An arginine in a loop of the target, a GCN5-related N-acetyltransferase from Rhizobium, meets three residues of the starting nanobody: two aspartates and a tyrosine from CDR3. Every structure and every shift in binding described here comes from computation, not experiment.

Target: MNEPRFPNDEGEAAWMVVQVSADEHWNAYHDIRRAVLFEARGLIGYDANHPDDRRDGHFPLLLLLENTPVGAARLDLMDDAAAWVRTVAIRAECQGKGYGRLLMAGLEKFASRHGVKRLVCGARRRRILRGARMDRR

Starting nanobody: QVQLVESGGGLVQPGGSLRLSCAASGFTLSDYNTYWVRQAPGKGPEWLSHMSSYKGSTKYTDSVKGRFTISRDNAKNTLYLQMNSLKPDDTAVYYCVAIDHYDPEDQYWGQGTQVTVSS

This is the structural model for those sequences.
Amino acid sequence: MNEPRFPNDEGEAAWMVVQVSADEHWNAYHDIRRAVLFEARGLIGYDANHPDDRRDGHFPLLLLLENTPVGAARLDLMDDAAAWVRTVAIRAECQGKGYGRLLMAGLEKFASRHGVKRLVCGARRRRILRGARMDRR
Amino acid sequence: QVQLVESGGGLVQPGGSLRLSCAASGFTLSDYNTYWVRQAPGKGPEWLSHMSSYKGSTKYTDSVKGRFTISRDNAKNTLYLQMNSLKPDDTAVYYCVAIDHYDPEDQYWGQGTQVTVSS
């Protein structure tokens, strides 16, 4: 269960990080990830029906600003009180405003409530070819 | 160690056929989105075909639809591209690509195999 987070009365937008559960949350989670991680890079192949998002120990998360979904991430539990922070995606029109940090802050609190003591970040594979056919190291 | 190795390229006359293979080692290919990409001399990469990780659904770019067929043999951990009715414009280096279904920066590319369509 996600714990709501509300900025104070200093006029900042109310924000919270929630676990995806309702249908509109699933739609937003997939829309943000598809647009930011795949379509913006010219990639096809995002699969909203892939069962990986619903496996035990996998927690899709949304950042909501005034109840509007603006970011998505996932926390995957690992052994030894560790968890893997899967790629954070922020809607293109919301980027550069510090919202990635808000999503990470909420994710860290969520992870702590699940007994996580250590977060692992980053991609497993780091080789990316661009343009030419050259292998990059 | 993760590796993708393409084979089956070569010289073929227009109207001919070739079958490209991409053998994966170090990971299970069916867990990844898989693609065929080609790059002709002096051009940017063209993403030709896609097979999804979960259900194995396929998509093709218009330039190859009806002529090329992507397929996968899970027991052999191998992706294929059957290329029919080849044209000189199909001349390129062909790459096999595997991309994680969740994190697209997690990707592997093969070394490529040359296909040359010429009289």

Both chains are numbered sequentially, with no antibody numbering scheme, making that arginine Arg86. Mutated residues are always the nanobody's, and the residues they contact are the target's. Each variant is compared with the parent sequence, the best design so far.

## Variant 1

Aspartate goes in place of Tyr32, and histidine in place of both Tyr102 and Glu105. Tyr32 hydrogen-bonds to Arg125, Tyr102 lies against Arg33, Arg74 and Arg86, and Glu105 pairs with Arg41. Predicted affinity falls sharply. Asp32 gains salt bridges to Arg124 and Arg125, but the pose shifts and lost bonds to Tyr29, Arg74 and Arg41 may outweigh them.

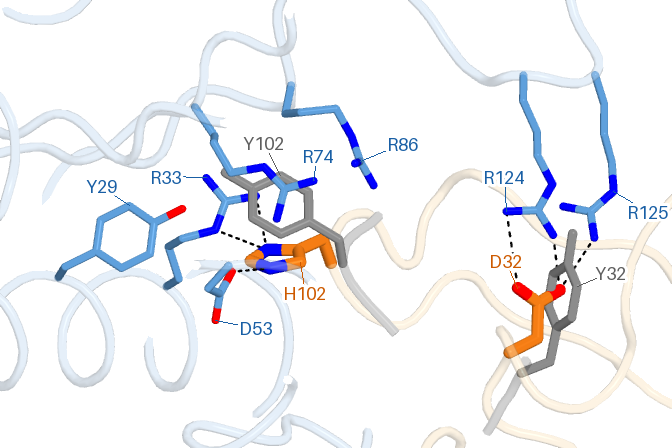
Histidine in place of Tyr102 and aspartate in place of Tyr32 near the target's Arg33 and Arg125, with old side chains gray, new ones orange and target residues blue. Only one of the repeated predictions is pictured each time, with dashes for its possible hydrogen bonds; only those that persist from model to model count as bonds in the text.

## Variant 2

This variant has arginine in place of His101, threonine in place of Asp106 and histidine in place of Tyr108. His101 contacts the target's His50 and Asp52, while the other two hydrogen-bond to Arg125. The set is expected to hurt badly, and no reliable complex emerges. Added positive charge may suit this arginine-rich site poorly.

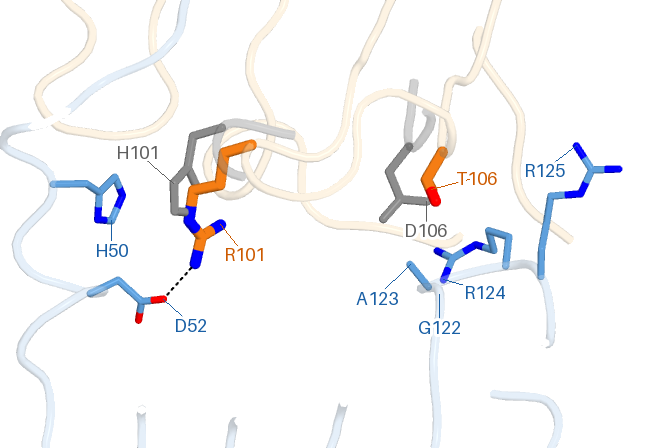
Arginine in place of His101 and threonine in place of Asp106, with the target's His50, Asp52 and Arg125.

## Variant 3

Isoleucine comes in place of Tyr54, which rests on the target's Asn49, His50 and Pro51. Aspartate goes in place of both Tyr102, among the three arginines, and Tyr108, beside Arg125.

Predicted affinity rises, and this becomes the parent sequence. In a shifted pose, Asp102 forms salt bridges with Arg33, Arg74 and Arg86, and Asp108 with Arg125. These pairings plausibly offset Ile54's lack of steady contact and Asp102's closeness to the like-charged Asp52 and Asp53.

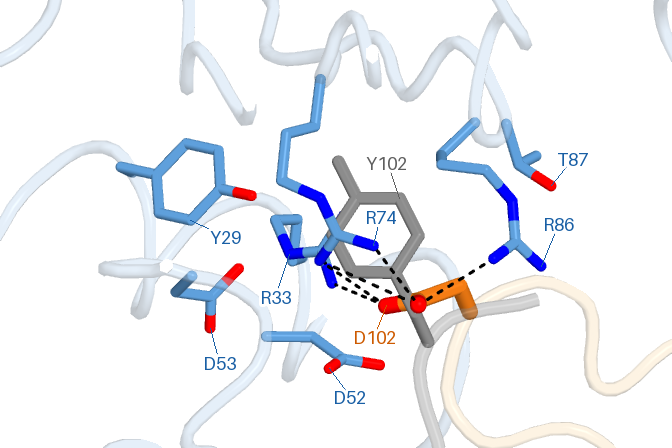
Aspartate in place of Tyr102, with the target's Arg33, Arg74 and Arg86.

## Variant 4

The mutations are asparagine in place of the nanobody's His50, which lies against Ile44 and Gly45, phenylalanine in place of Asp102, and leucine in place of Asp108. Both aspartates pair with arginines. A large drop in affinity is predicted. Phe102 still meets its arginines, but Asn50 and Leu108 only graze the target, so the lost salt bridges may go uncompensated.

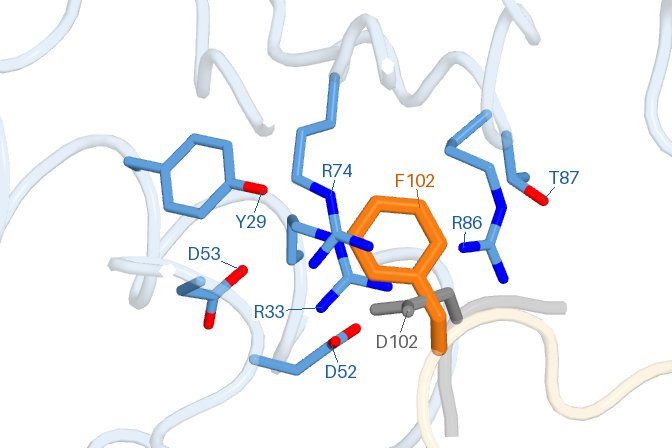
Phenylalanine in place of Asp102, with the target's Arg33, Arg74 and Arg86.

## Variant 5

Tyrosine goes in place of both Phe27, which touches Arg125, and the arginine-bound Asp102, with threonine in place of Asp100, a partner of Arg86. Predicted affinity falls steeply, and the binding mode is uncertain. Removing two carboxylates around Arg86 is a possible cause.

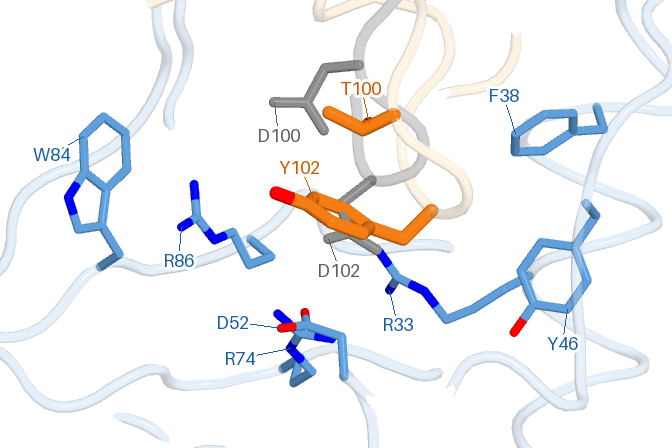
Tyrosine in place of Asp102 and threonine in place of Asp100, near the target's Arg74 and Arg86.

## Variant 6

Here phenylalanine is in place of Asp102, proline in place of Gln107 and tyrosine in place of Asp108. The aspartates make salt bridges, whereas Gln107 only brushes Leu43 and Arg125. This is expected to hurt considerably. Phe102 lies against the arginines and Tyr108 bonds to Arg124, but lost charge pairs and a proline constraining CDR3 may cost more.

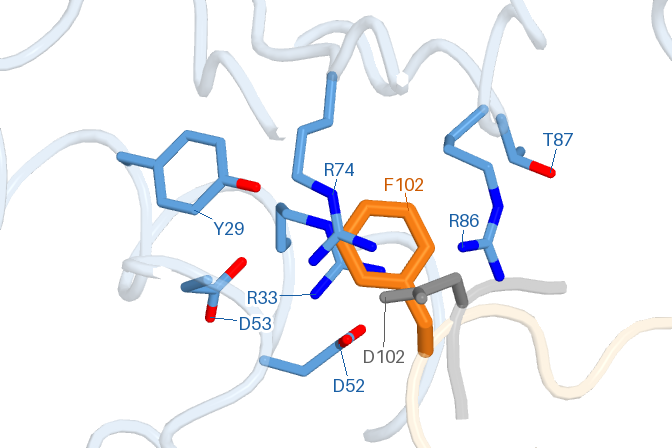
Phenylalanine in place of Asp102, beside the target's Arg33, Arg74 and Arg86.

## Variant 7

Proline is tried in place of His101, leucine in place of Pro104 and tyrosine in place of Asp108. In the parent, His101 touches Phe38, Tyr46, Asp47 and the target's His50, Pro104 rests on Leu37 and Phe38, and Asp108 pairs with Arg125. Predicted affinity plunges, with no dependable pose. Moving a proline could reshape the loop.

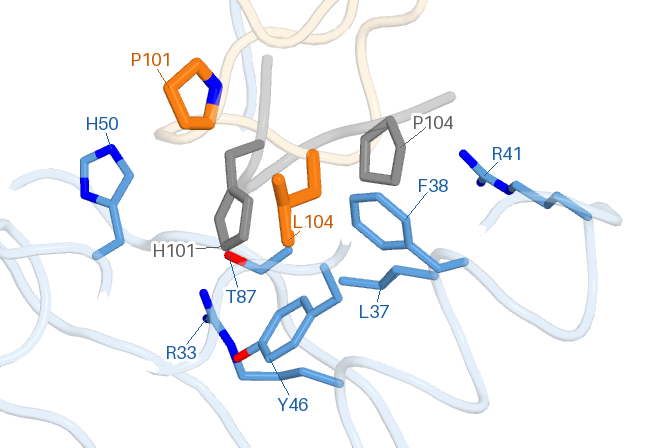
Leucine in place of Pro104 and proline in place of His101, with the target's Leu37, Phe38 and Tyr46.

## Variant 8

Leucine goes in place of Tyr35, threonine in place of Ile99 and serine in place of Asp108. The old residues contact Ile44, Leu43 and Arg125, respectively. Together the mutations are expected to hurt greatly. The complex cannot be modelled with confidence, so no contacts explain why.

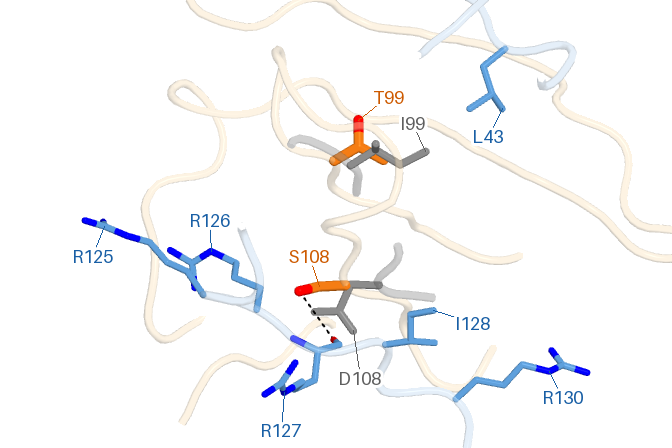
Serine in place of Asp108 and threonine in place of Ile99, with the target's Arg125 and Leu43.

## Variant 9

Aspartate appears in place of Asn33, which bonds to the Gly45 backbone. With it come asparagine in place of the nanobody's His50, next to Ile44 and Gly45, and leucine in place of Asp108, the partner of Arg125.

The combination is expected to help, and all three mutations carry forward. The pose shifts, bringing Leu108 against Ile128 and the nanobody's Val2 against Leu129, so hydrophobic contact may compensate for the salt bridge. Variant 4 shares two of these mutations, which suggests that keeping Asp102 or adding Asp33 matters here, although Asp33 has no steady partner.

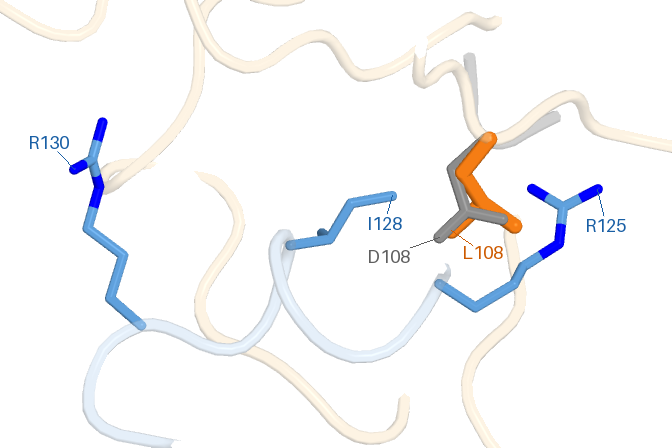
Leucine in place of Asp108, with the target's Arg125, Ile128 and Arg130.

## Variant 10

This variant puts valine in place of Tyr32, arginine in place of Ile54 and glutamate in place of Asp100. Tyr32 touches Ile128, Ile54 the target's His50 and Pro51, and Asp100 Arg86. Predicted affinity falls a long way. Arg54 retains only Pro51, and the other two lose steady contact. Glutamate keeps the charge but not the salt bridge, hinting that length matters.

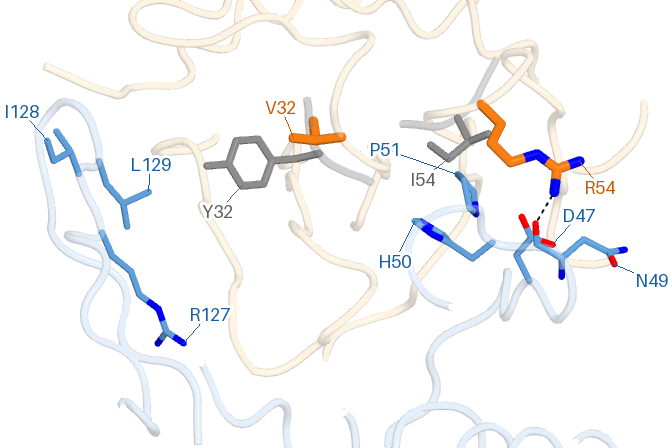
Arginine in place of Ile54 and valine in place of Tyr32, with the target's His50, Pro51 and Ile128.

## Variant 11

Serine stands in place of Tyr32, leucine in place of Asp100 and isoleucine in place of Asp106. The first two contact Ile128 and Arg86, respectively, while Asp106 skims the stretch around Arg124. Modelled affinity is far lower, and no convincing pose results. Losing the Arg86 pairing may contribute.

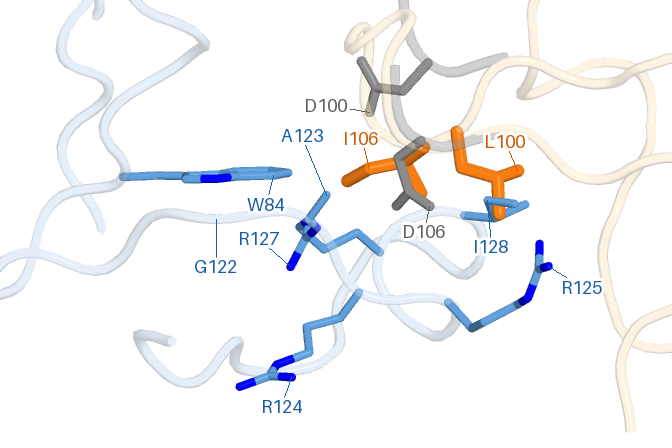
Isoleucine in place of Asp106 and leucine in place of Asp100, overlaid on the parent's pose near the target's Trp84 and Arg124.

## Variant 12

Asparagine goes in place of Gly26, tyrosine in place of Asp106 and valine in place of Gln107. None of the old residues makes more than glancing contact. The change is expected to hurt severely. Tyr106 reaches Ala123, but the pose moves and the nanobody's Tyr35 leaves Ile44. Peripheral residues may therefore help position the interface.

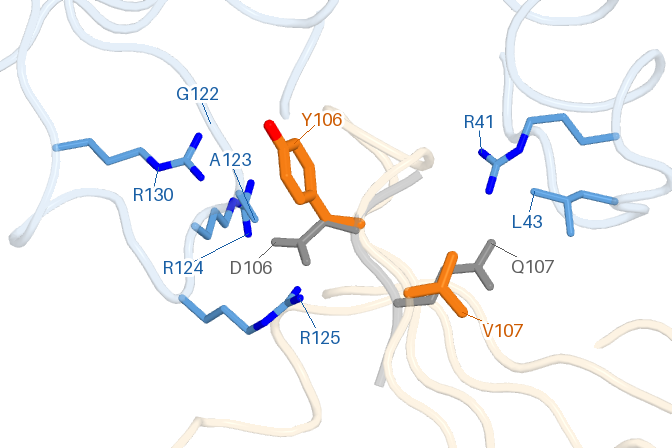
Tyrosine in place of Asp106 and valine in place of Gln107, with the target's Ala123 and Arg41.

## Variant 13

Asparagine comes in place of Tyr35, which contacts Leu43 and Ile44. Phenylalanine goes in place of both Ile54, on the target's His50 and Pro51, and Asp102, among the arginines.

Predicted affinity rises, giving a new parent sequence. Phe54 keeps both neighbors, and Phe102 lies against the target's His50, Asp52, Arg74 and Arg86. Asn35 has no steady contact, but the nanobody's Asn50 settles against Ile44 and Gly45, and its Ser52 bonds to Asp47. Phe102 lacks the His50 and Asp52 contacts in variants 4 and 6, so its value probably depends on its surroundings.

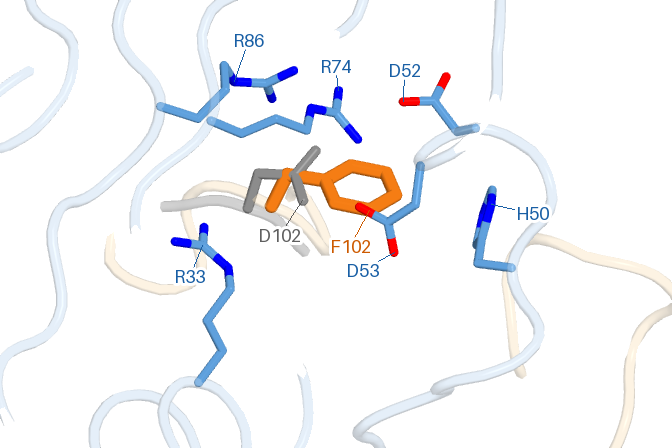
Phenylalanine in place of Asp102, with the target's His50, Asp52, Arg74 and Arg86.

## Variant 14

The mutations are tyrosine in place of Ser52, leucine in place of Asp100 and methionine in place of Phe102. Ser52 bonds to Asp47, Asp100 pairs with Arg86, and Phe102 makes the contacts just described. Predicted affinity drops markedly. Tyr52 adds contacts, but Met102 keeps only Arg74 and Arg86, and Leu100 forfeits the salt bridge, losses that likely dominate.

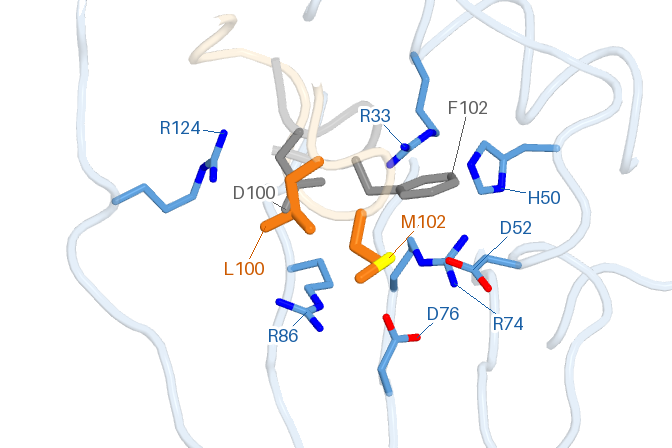
Methionine in place of Phe102 and leucine in place of Asp100, with the target's Arg74, Arg86 and Arg124.

## Variant 15

Glutamate goes in place of Asp33, arginine in place of Asp103 and leucine in place of Glu105. Asp33 grazes Phe38 and Gly45, Asp103 bonds to Arg86 and Thr87, and Glu105 pairs with Arg41. This is expected to hurt heavily, and no trustworthy pose is found. Two salt-bridging acids are gone, and Arg103 could repel Arg86.

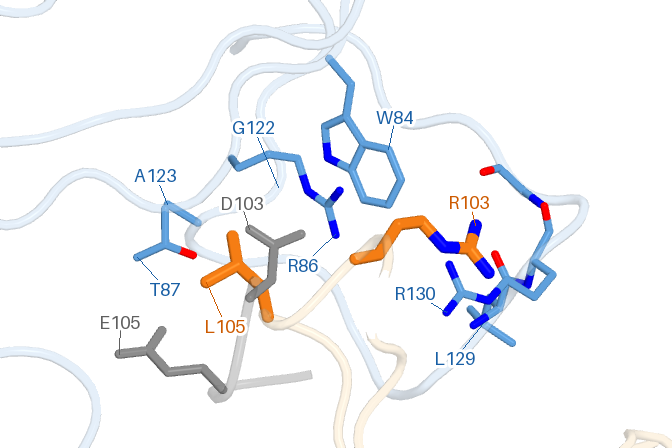
Arginine in place of Asp103 and leucine in place of Glu105, overlaid on the parent's pose near the target's Arg86 and Thr87.

## What the predictions favor

Variant 13 is the best design overall, with a confidently modelled interface and predicted affinity far above the start. It carries the mutations to Asp33, Asn35, Asn50, Phe54, Phe102 and Leu108.

Final nanobody: QVQLVESGGGLVQPGGSLRLSCAASGFTLSDYDTNWVRQAPGKGPEWLSNMSSFKGSTKYTDSVKGRFTISRDNAKNTLYLQMNSLKPDDTAVYYCVAIDHFDPEDQLWGQGTQVTVSS

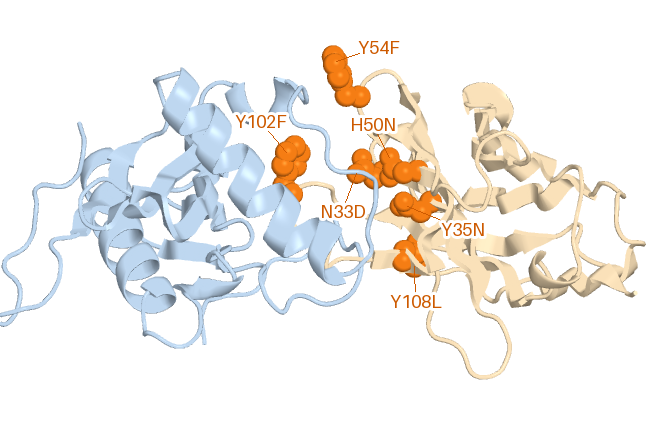
The final complex, with the target pale blue, the nanobody pale orange and side chains that differ from the start as orange spheres.

Because mutations always come in threes, single-position preferences are inferences. The predictions favor an acidic CDR3, with Asp100 and Asp103 on the target's Arg86 and Glu105 on its Arg41. Between them, His101 and Pro104 supply rings that cover the target's Leu37, Phe38 and Tyr46. Position 102 can take aspartate for charge pairing, or phenylalanine when the ring also reaches the target's His50 and Asp52.

Around this core, the target's Leu43 suits the nonpolar Trp47 and Ile99, its Pro51 suits Phe54, and its Ile128 suits Tyr32. The predictions argue against new arginines in CDR3, moving its proline, or replacing Asp100, even with glutamate.